Student: The target is a bacterial YqcC-like domain-containing protein: MADQHLAIAHTLRAITAEMQRQKMWQDKPPTAEQLGSKLPFCVDTLTFVQWLQWIMFPRLFVIIETASTLPNNSNMANMAEQALKSETADTEKLLALVVQLDKDINGH

The starting nanobody, numbered sequentially, is: EVKLVESGGGLVQPGGSLRLSCAASGSSFKYFFLGWYRQTPGKQRDLVADIISSRLIEYGDSVKGRFTISRDNTKNTVYLQMNSLKPEDTAVYYCYGITVTSLGYWGQGTQVTVSS

A model of the two together, with the target as the first chain:
């Protein structure tokens, strides 16, 4: 239980560091309207990396802070693979970390 | 502009101790990650110690058993007690935090030098 949450937190830290290195980590949030999208991954208003930073990270932060149960069918990796192909940066490391995050959430 | 303020760095002999403080000033933030990284010239910043939420603590391998991180939530301050210091611990130490709304902040850094 604590080991799973620590593994998730470790992977979140690695994702943050890689996004900062690639200059993908933003210092201003998207608008409330963008964050309120009803579509999966906020695909109409956010890039995938924005969705990670501003939607998925805070959700995982709450789960870990409250020691709540994680979902066991996370599959962000498919969306990441498609979305990251359009980036000009080298995204192989970030994709690998998102795959690892899926595994951490799913409990392997 | 400074968002996190480090203090407590300095020169110390091998085997000595220092205590670093990081005050998270400017607004009422709740942090998910709050802790310390260090950097030597020409190298990337390495994790030293981190408090994850109020529940979990992670240390870098090279400091386990020698360094202790603690947090005073009422003052939004994190401390790093560094014991049994070695020359290899010489670095600039940075306070770093990510808020629960995924905003990230770095301090200006404080120099720690371990030398005879």

Tutor: Every structure and outcome here comes from computational prediction, with nothing measured in an assay.

Student: Is the binder's G104L mutant likely to gain or lose affinity?

Tutor: Likely to gain. G104, in CDR3, only grazes the target's W25, while leucine rests against both W25 and Q20. The binder's I98 loses its W25 contact, but the added nonpolar surface seems to outweigh that. This becomes the working design.

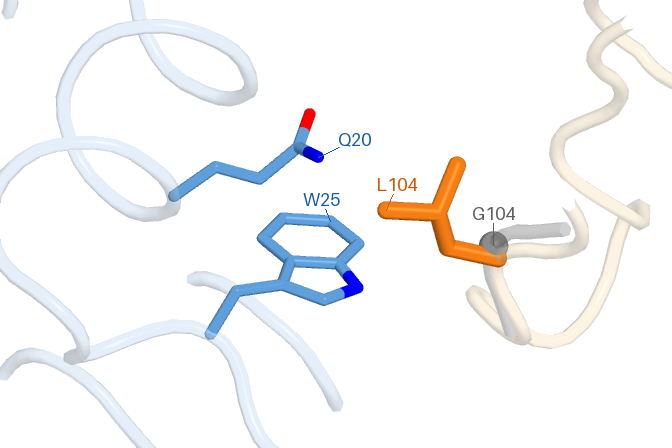
G104L beside the target's Q20 and W25, with the old side chain gray, the new one orange and target residues blue. Throughout, dashed lines are the polar contacts of just the one model drawn; some don't hold up in repeat predictions, and the text doesn't count them.

Student: Is the D50Y, V100M, L104I mutant tighter or looser than the working design?

Tutor: Far looser, by prediction. D50 in CDR2 has a salt bridge to the target's R13, which tyrosine cannot make. V100 in CDR3 is peripheral, and isoleucine reshapes the side chain against the target's Q20 and W25. The mutant has no reliable placement, so the cause is uncertain.

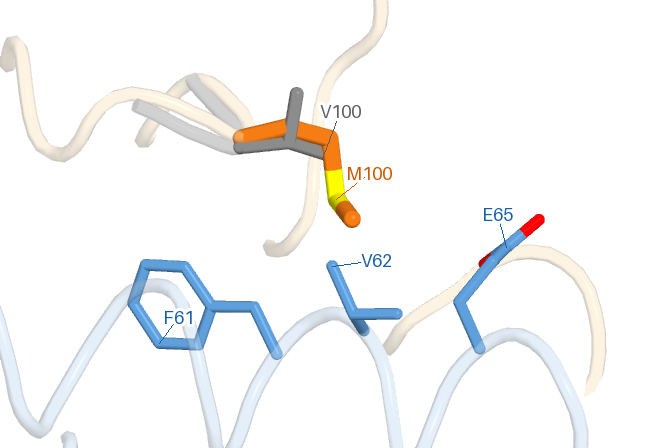
V100M near the target's F61, V62 and E65.

Student: Is V100R an upgrade for binding?

Tutor: No, a predicted sideways move. Valine brushes the target's P58, F61 and E65. Arginine forms a salt bridge with E65, but the binder's K30 loses its own, so one probably just replaces the other. We keep valine.

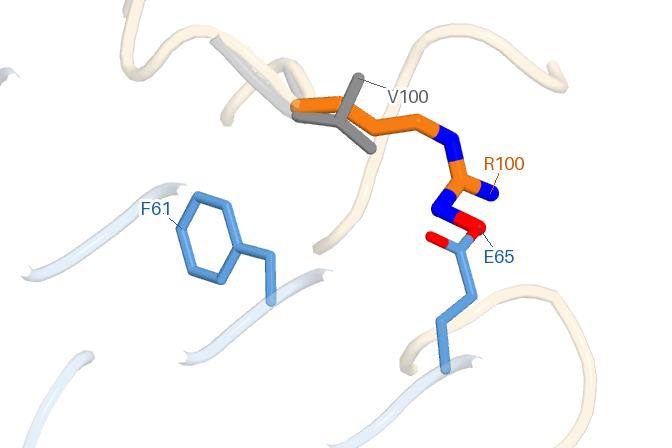
V100R with the target's F61 and E65.

Student: How would binding shift with F32L, I52H and L103F?

Tutor: It would likely weaken sharply. F32 in CDR1 lies against the target's F61 and I64, I52 in CDR2 against its A9, and L103 in CDR3 against its W54. Reshaping these nonpolar contacts together may spoil the fit, but the model cannot place the mutant confidently.

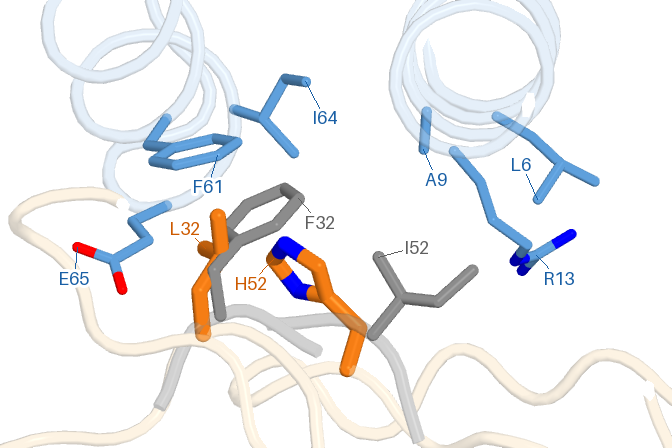
F32L and I52H, laid onto the earlier design's pose, near the target's L6, A9, R13, F61, I64 and E65.

Student: Tell me if F33E, S53Y and T101V compromise binding.

Tutor: Yes, severely, in the prediction. F33 in CDR1 nestles among the target's A9, R13 and F61, whereas the binder's S53 and T101 make only glancing contacts. Replacing that ring with a charge is a plausible cause, as is the bulk of tyrosine. No dependable complex emerges to tell us.

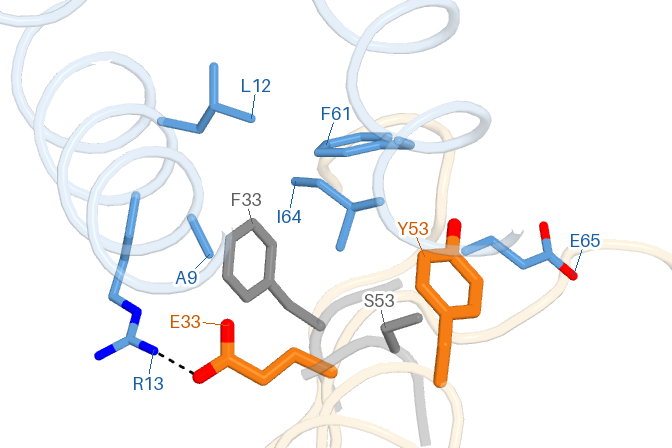
F33E and S53Y with the target's A9, L12, R13, F61, I64 and E65.

Student: Tell me plainly whether F33A, E58D and S102G help or harm.

Tutor: They are expected to do great harm. Alanine removes the F33 ring, and aspartate shortens E58, a CDR2 residue touching the target's L6 and hydrogen bonding to its H10. Glycine strips the side chain from S102 in CDR3, which meets the target's W25 and W54 and hydrogen bonds with its Q53. The binder's position becomes uncertain, and no single mutation can be blamed.

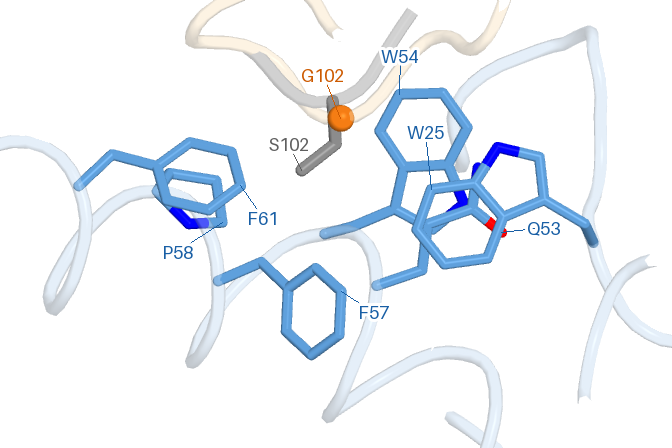
S102G amid the target's W25, Q53, W54, F57, P58 and F61.

Student: Would S53N, R55L and L103F gain or lose affinity?

Tutor: They would likely lose a great deal. In CDR2, asparagine presses closer to the target's E65, while R55L gives up a hydrogen bond to the backbone of the target's I64 and finds no lasting contact. F103 reaches the target's P29 as well as W54, but the binder's S102 leaves W25. The losses may outweigh the gains, though the mutations cannot be separated.

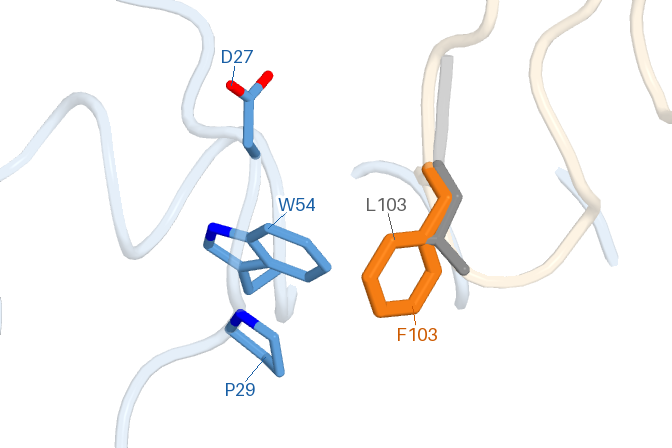
L103F beside the target's D27, P29 and W54.

Student: Is the S53L, R55S, L104I mutant tighter or looser?

Tutor: Predicted to be much looser. It enlarges position 53, removes the arginine that bonds to the target's I64 backbone, and alters the leucine against its W25. With no trustworthy binding arrangement, the new contacts are unknown.

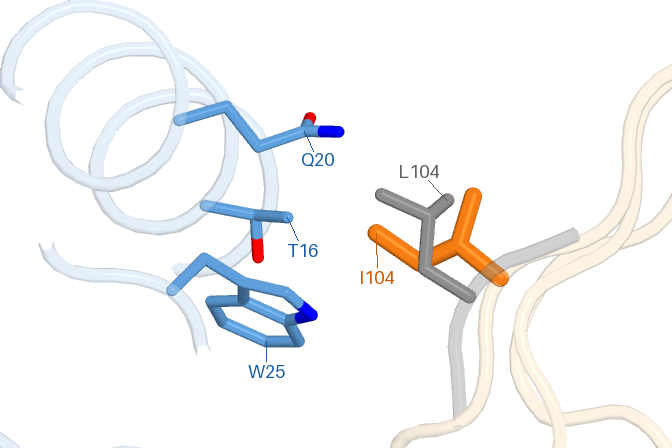
L104I near the target's T16, Q20 and W25.

Student: Is S53L alone an upgrade?

Tutor: No, a predicted downgrade. Serine skims the target's I64 and E65. Leucine leans on E65 and the binder shifts, with its F33 leaving the target's A9 and its framework L47 leaving R13. I infer that there is little room here.

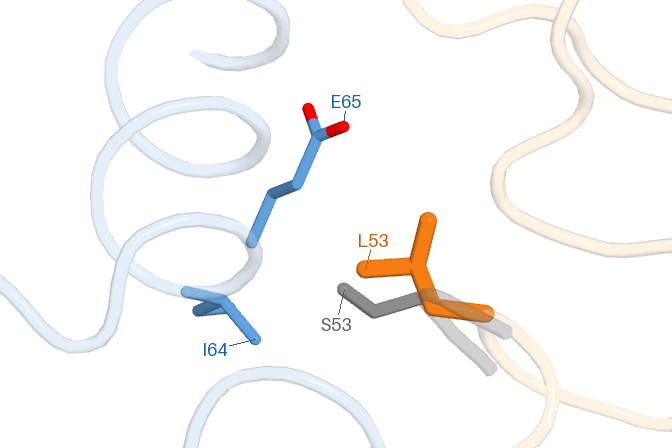
S53L beside the target's I64 and E65.

Student: How would binding shift with T99L?

Tutor: It would probably not shift. Either side chain at this CDR3 position only brushes the target's F61, so the extra hydrophobic surface seems to go unused. The binder's S102 loses contact with the target's W25 at no evident cost. Threonine stays.

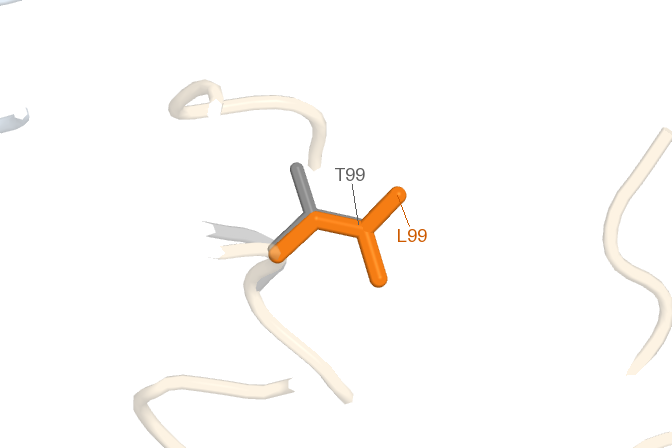
T99L, with no target residue close enough to be drawn.

Student: Do I52V, L56R and T99I compromise binding?

Tutor: Yes, the predicted loss is large. Valine trims I52, which touches the target's A9, and arginine puts a charge where L56 in CDR2 meets the target's L6. T99 has little contact to lose, so I suspect the CDR2 mutations, but the complex is too uncertain to show it.

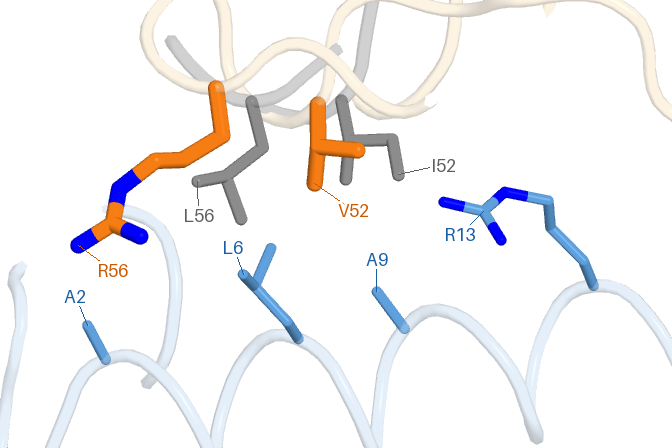
L56R and I52V near the target's A2, L6, A9 and R13.

Student: Does I52D help or harm?

Tutor: It harms predicted binding greatly. Isoleucine sits against the target's A9, while aspartate hardly reaches A9 or I64. The binder's S53 gains a hydrogen bond to the target's E65 and D50 settles against R13, but R55 loses its bond to the I64 backbone. A carboxylate probably suits these nonpolar surroundings poorly.

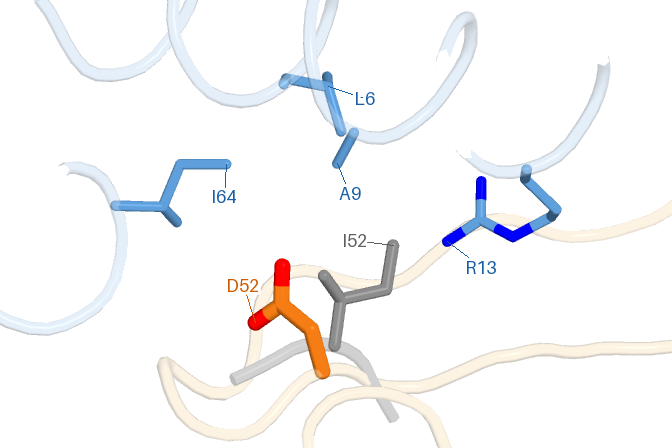
I52D with the target's L6, A9, R13 and I64.

Student: Are L56S, E58D and L103T likely to gain or lose affinity?

Tutor: Likely to gain. Position 56 trades the target's L6 for M1. D58 also leaves L6, but keeps the hydrogen bond to H10 and adds a salt bridge with R13. T103 only grazes the target's D27 and W54, the binder's S102 gains contact with P58, and I52 loses A9. Smaller side chains may let the loops seat better, though none earns the credit alone. All three enter the working design.

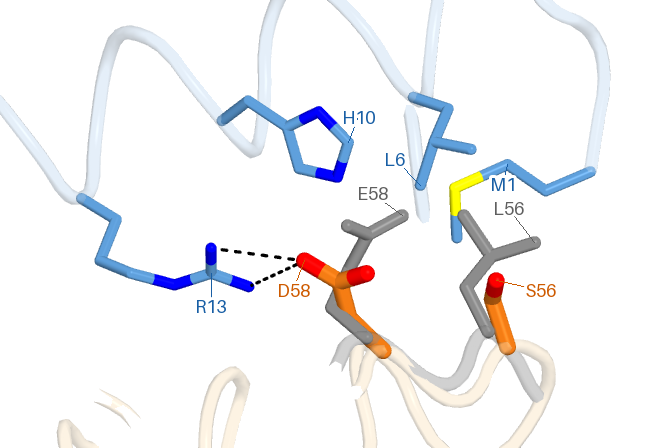
E58D and L56S with the target's M1, L6, H10 and R13.

Student: On this background, is V100R tighter or looser?

Tutor: Far looser, the model predicts. Arginine again turns a glancing contact into a salt bridge with the target's E65. This time the binder's R55 loses its bond to the target's I64 backbone, and S56 loses M1. On both backgrounds the bridge seems to come at the expense of existing contacts, and here the price is higher.

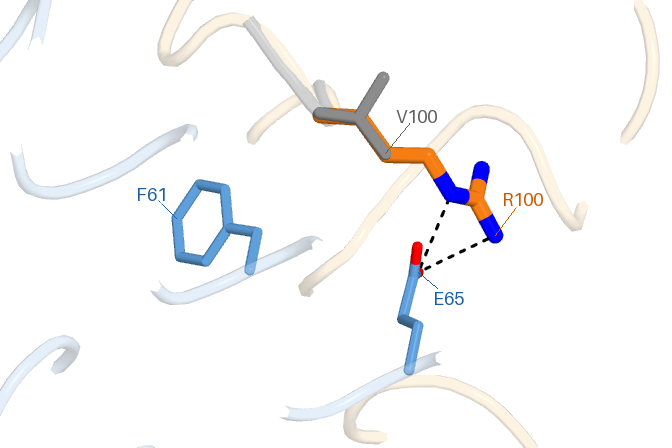
V100R next to the target's F61 and E65.

Student: Is S53L an upgrade on this working design?

Tutor: No, a large predicted downgrade. Serine lightly touches the target's M1, I64 and E65. Leucine pushes against I64 and E65, and the binder's F32 loses E65. Again, bulk here appears to displace useful contacts.

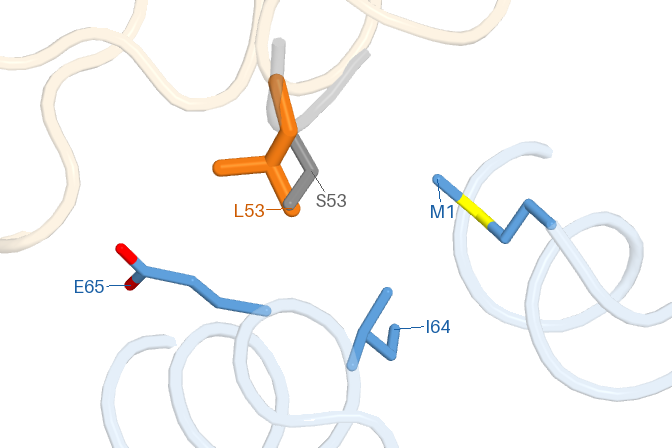
S53L with the target's M1, I64 and E65.

Student: How would binding shift with I98Q?

Tutor: It would probably strengthen. Isoleucine in CDR3 contacts the target's T16 and F61, while glutamine lies against W25. The binder's S102 loses its W54 contact and the hydrogen bond from its own backbone to the target's Q53. An amide can sit well against an aromatic ring, but the contacts don't fully explain the gain. Q98 joins the working design.

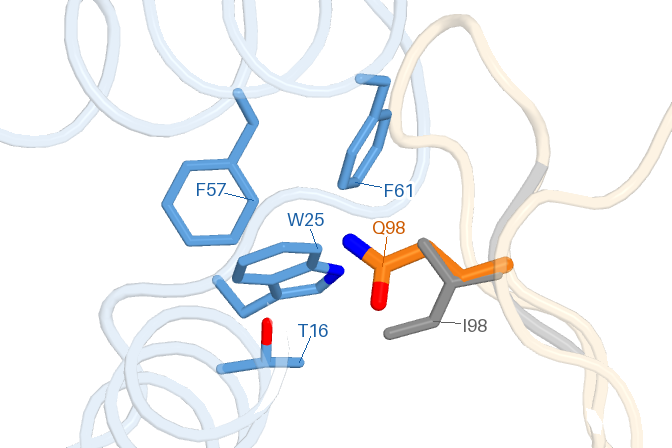
I98Q among the target's T16, W25, F57 and F61.

Student: Does Y96I compromise binding?

Tutor: Yes, heavily, as modelled. Both residues only graze the target's R13, yet the binder's F32 loses the target's A9 and D58 loses its R13 salt bridge. The tyrosine, at the base of CDR3, may support the surrounding binding surface.

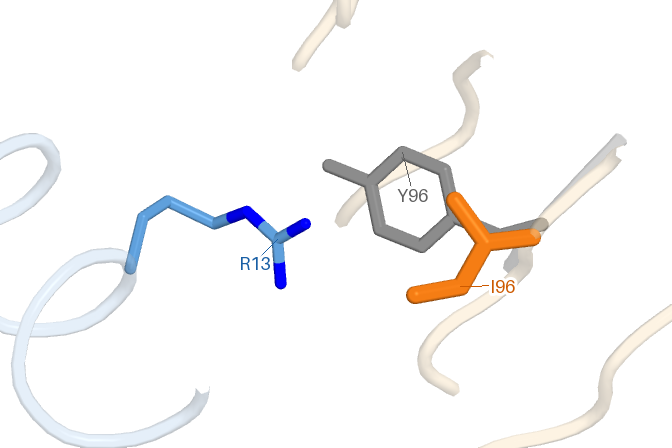
Y96I near the target's R13.

Student: Does T103N help or harm?

Tutor: Neither, really, in the prediction. Asparagine makes fuller contact with the target's W54 than threonine does, with no evident benefit. That contact seems to matter little, and T103 stays.

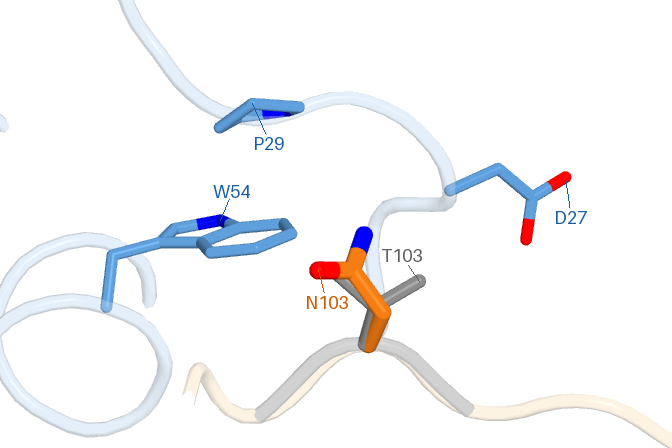
T103N beside the target's D27, P29 and W54.

Student: Is D58F likely to gain or lose affinity?

Tutor: Likely neither; affinity probably holds. Phenylalanine gives up the hydrogen bond to the target's H10 and the salt bridge to R13, and the binder's F32 loses A9. Its ring lies against H10, which may compensate. We keep aspartate.

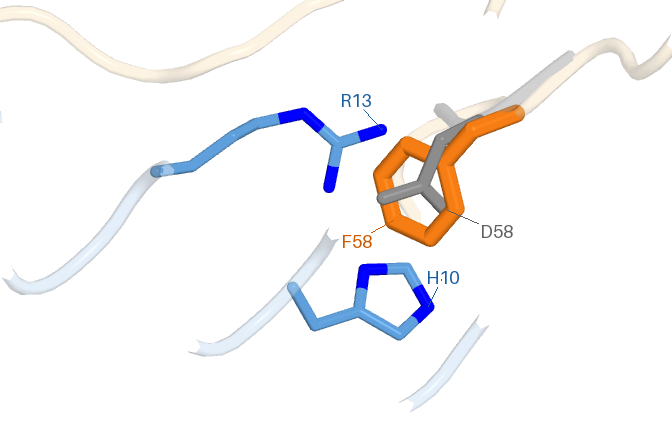
D58F with the target's H10 and R13.

Student: Which design is best overall?

Tutor: The one carrying G104L, L56S, E58D, L103T and I98Q. It is predicted to bind far better than the start, with a confidently modelled interface: EVKLVESGGGLVQPGGSLRLSCAASGSSFKYFFLGWYRQTPGKQRDLVADIISSRSIDYGDSVKGRFTISRDNTKNTVYLQMNSLKPEDTAVYYCYGQTVTSTLYWGQGTQVTVSS

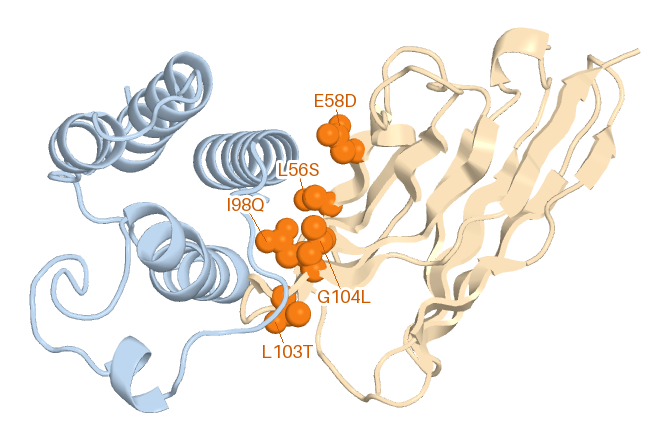
The whole final complex, with the target pale blue, the binder pale orange and side chains that differ from the start as orange spheres.

Student: What does this target want from a binder?

Tutor: The predictions favor leucine at binder position 104 and glutamine at 98, both against the target's W25, with S102 hydrogen bonding to the backbone of its Q53. The binder's aromatic F32 and F33 cover the target's A9 and F61, and nonpolar I52 also meets A9. Charged partners complete the interface: the binder's D50 and D58 pair with the target's R13, K30 pairs with its E65, and R55 bonds to the backbone of I64 and E65. Several of these, including F32, F33, D50, R55 and S102, change only in combinations, so their individual importance is inferred.

The predictions also favor keeping Y96 and a small residue at 53, and the smaller S56, D58 and T103 do well as a set. Position 58 tolerates phenylalanine, 99 leucine and 103 asparagine. Avoid aspartate at 52, leucine at 53, isoleucine at 96 and arginine at 100, whose salt bridge brings no predicted gain and costs contacts elsewhere.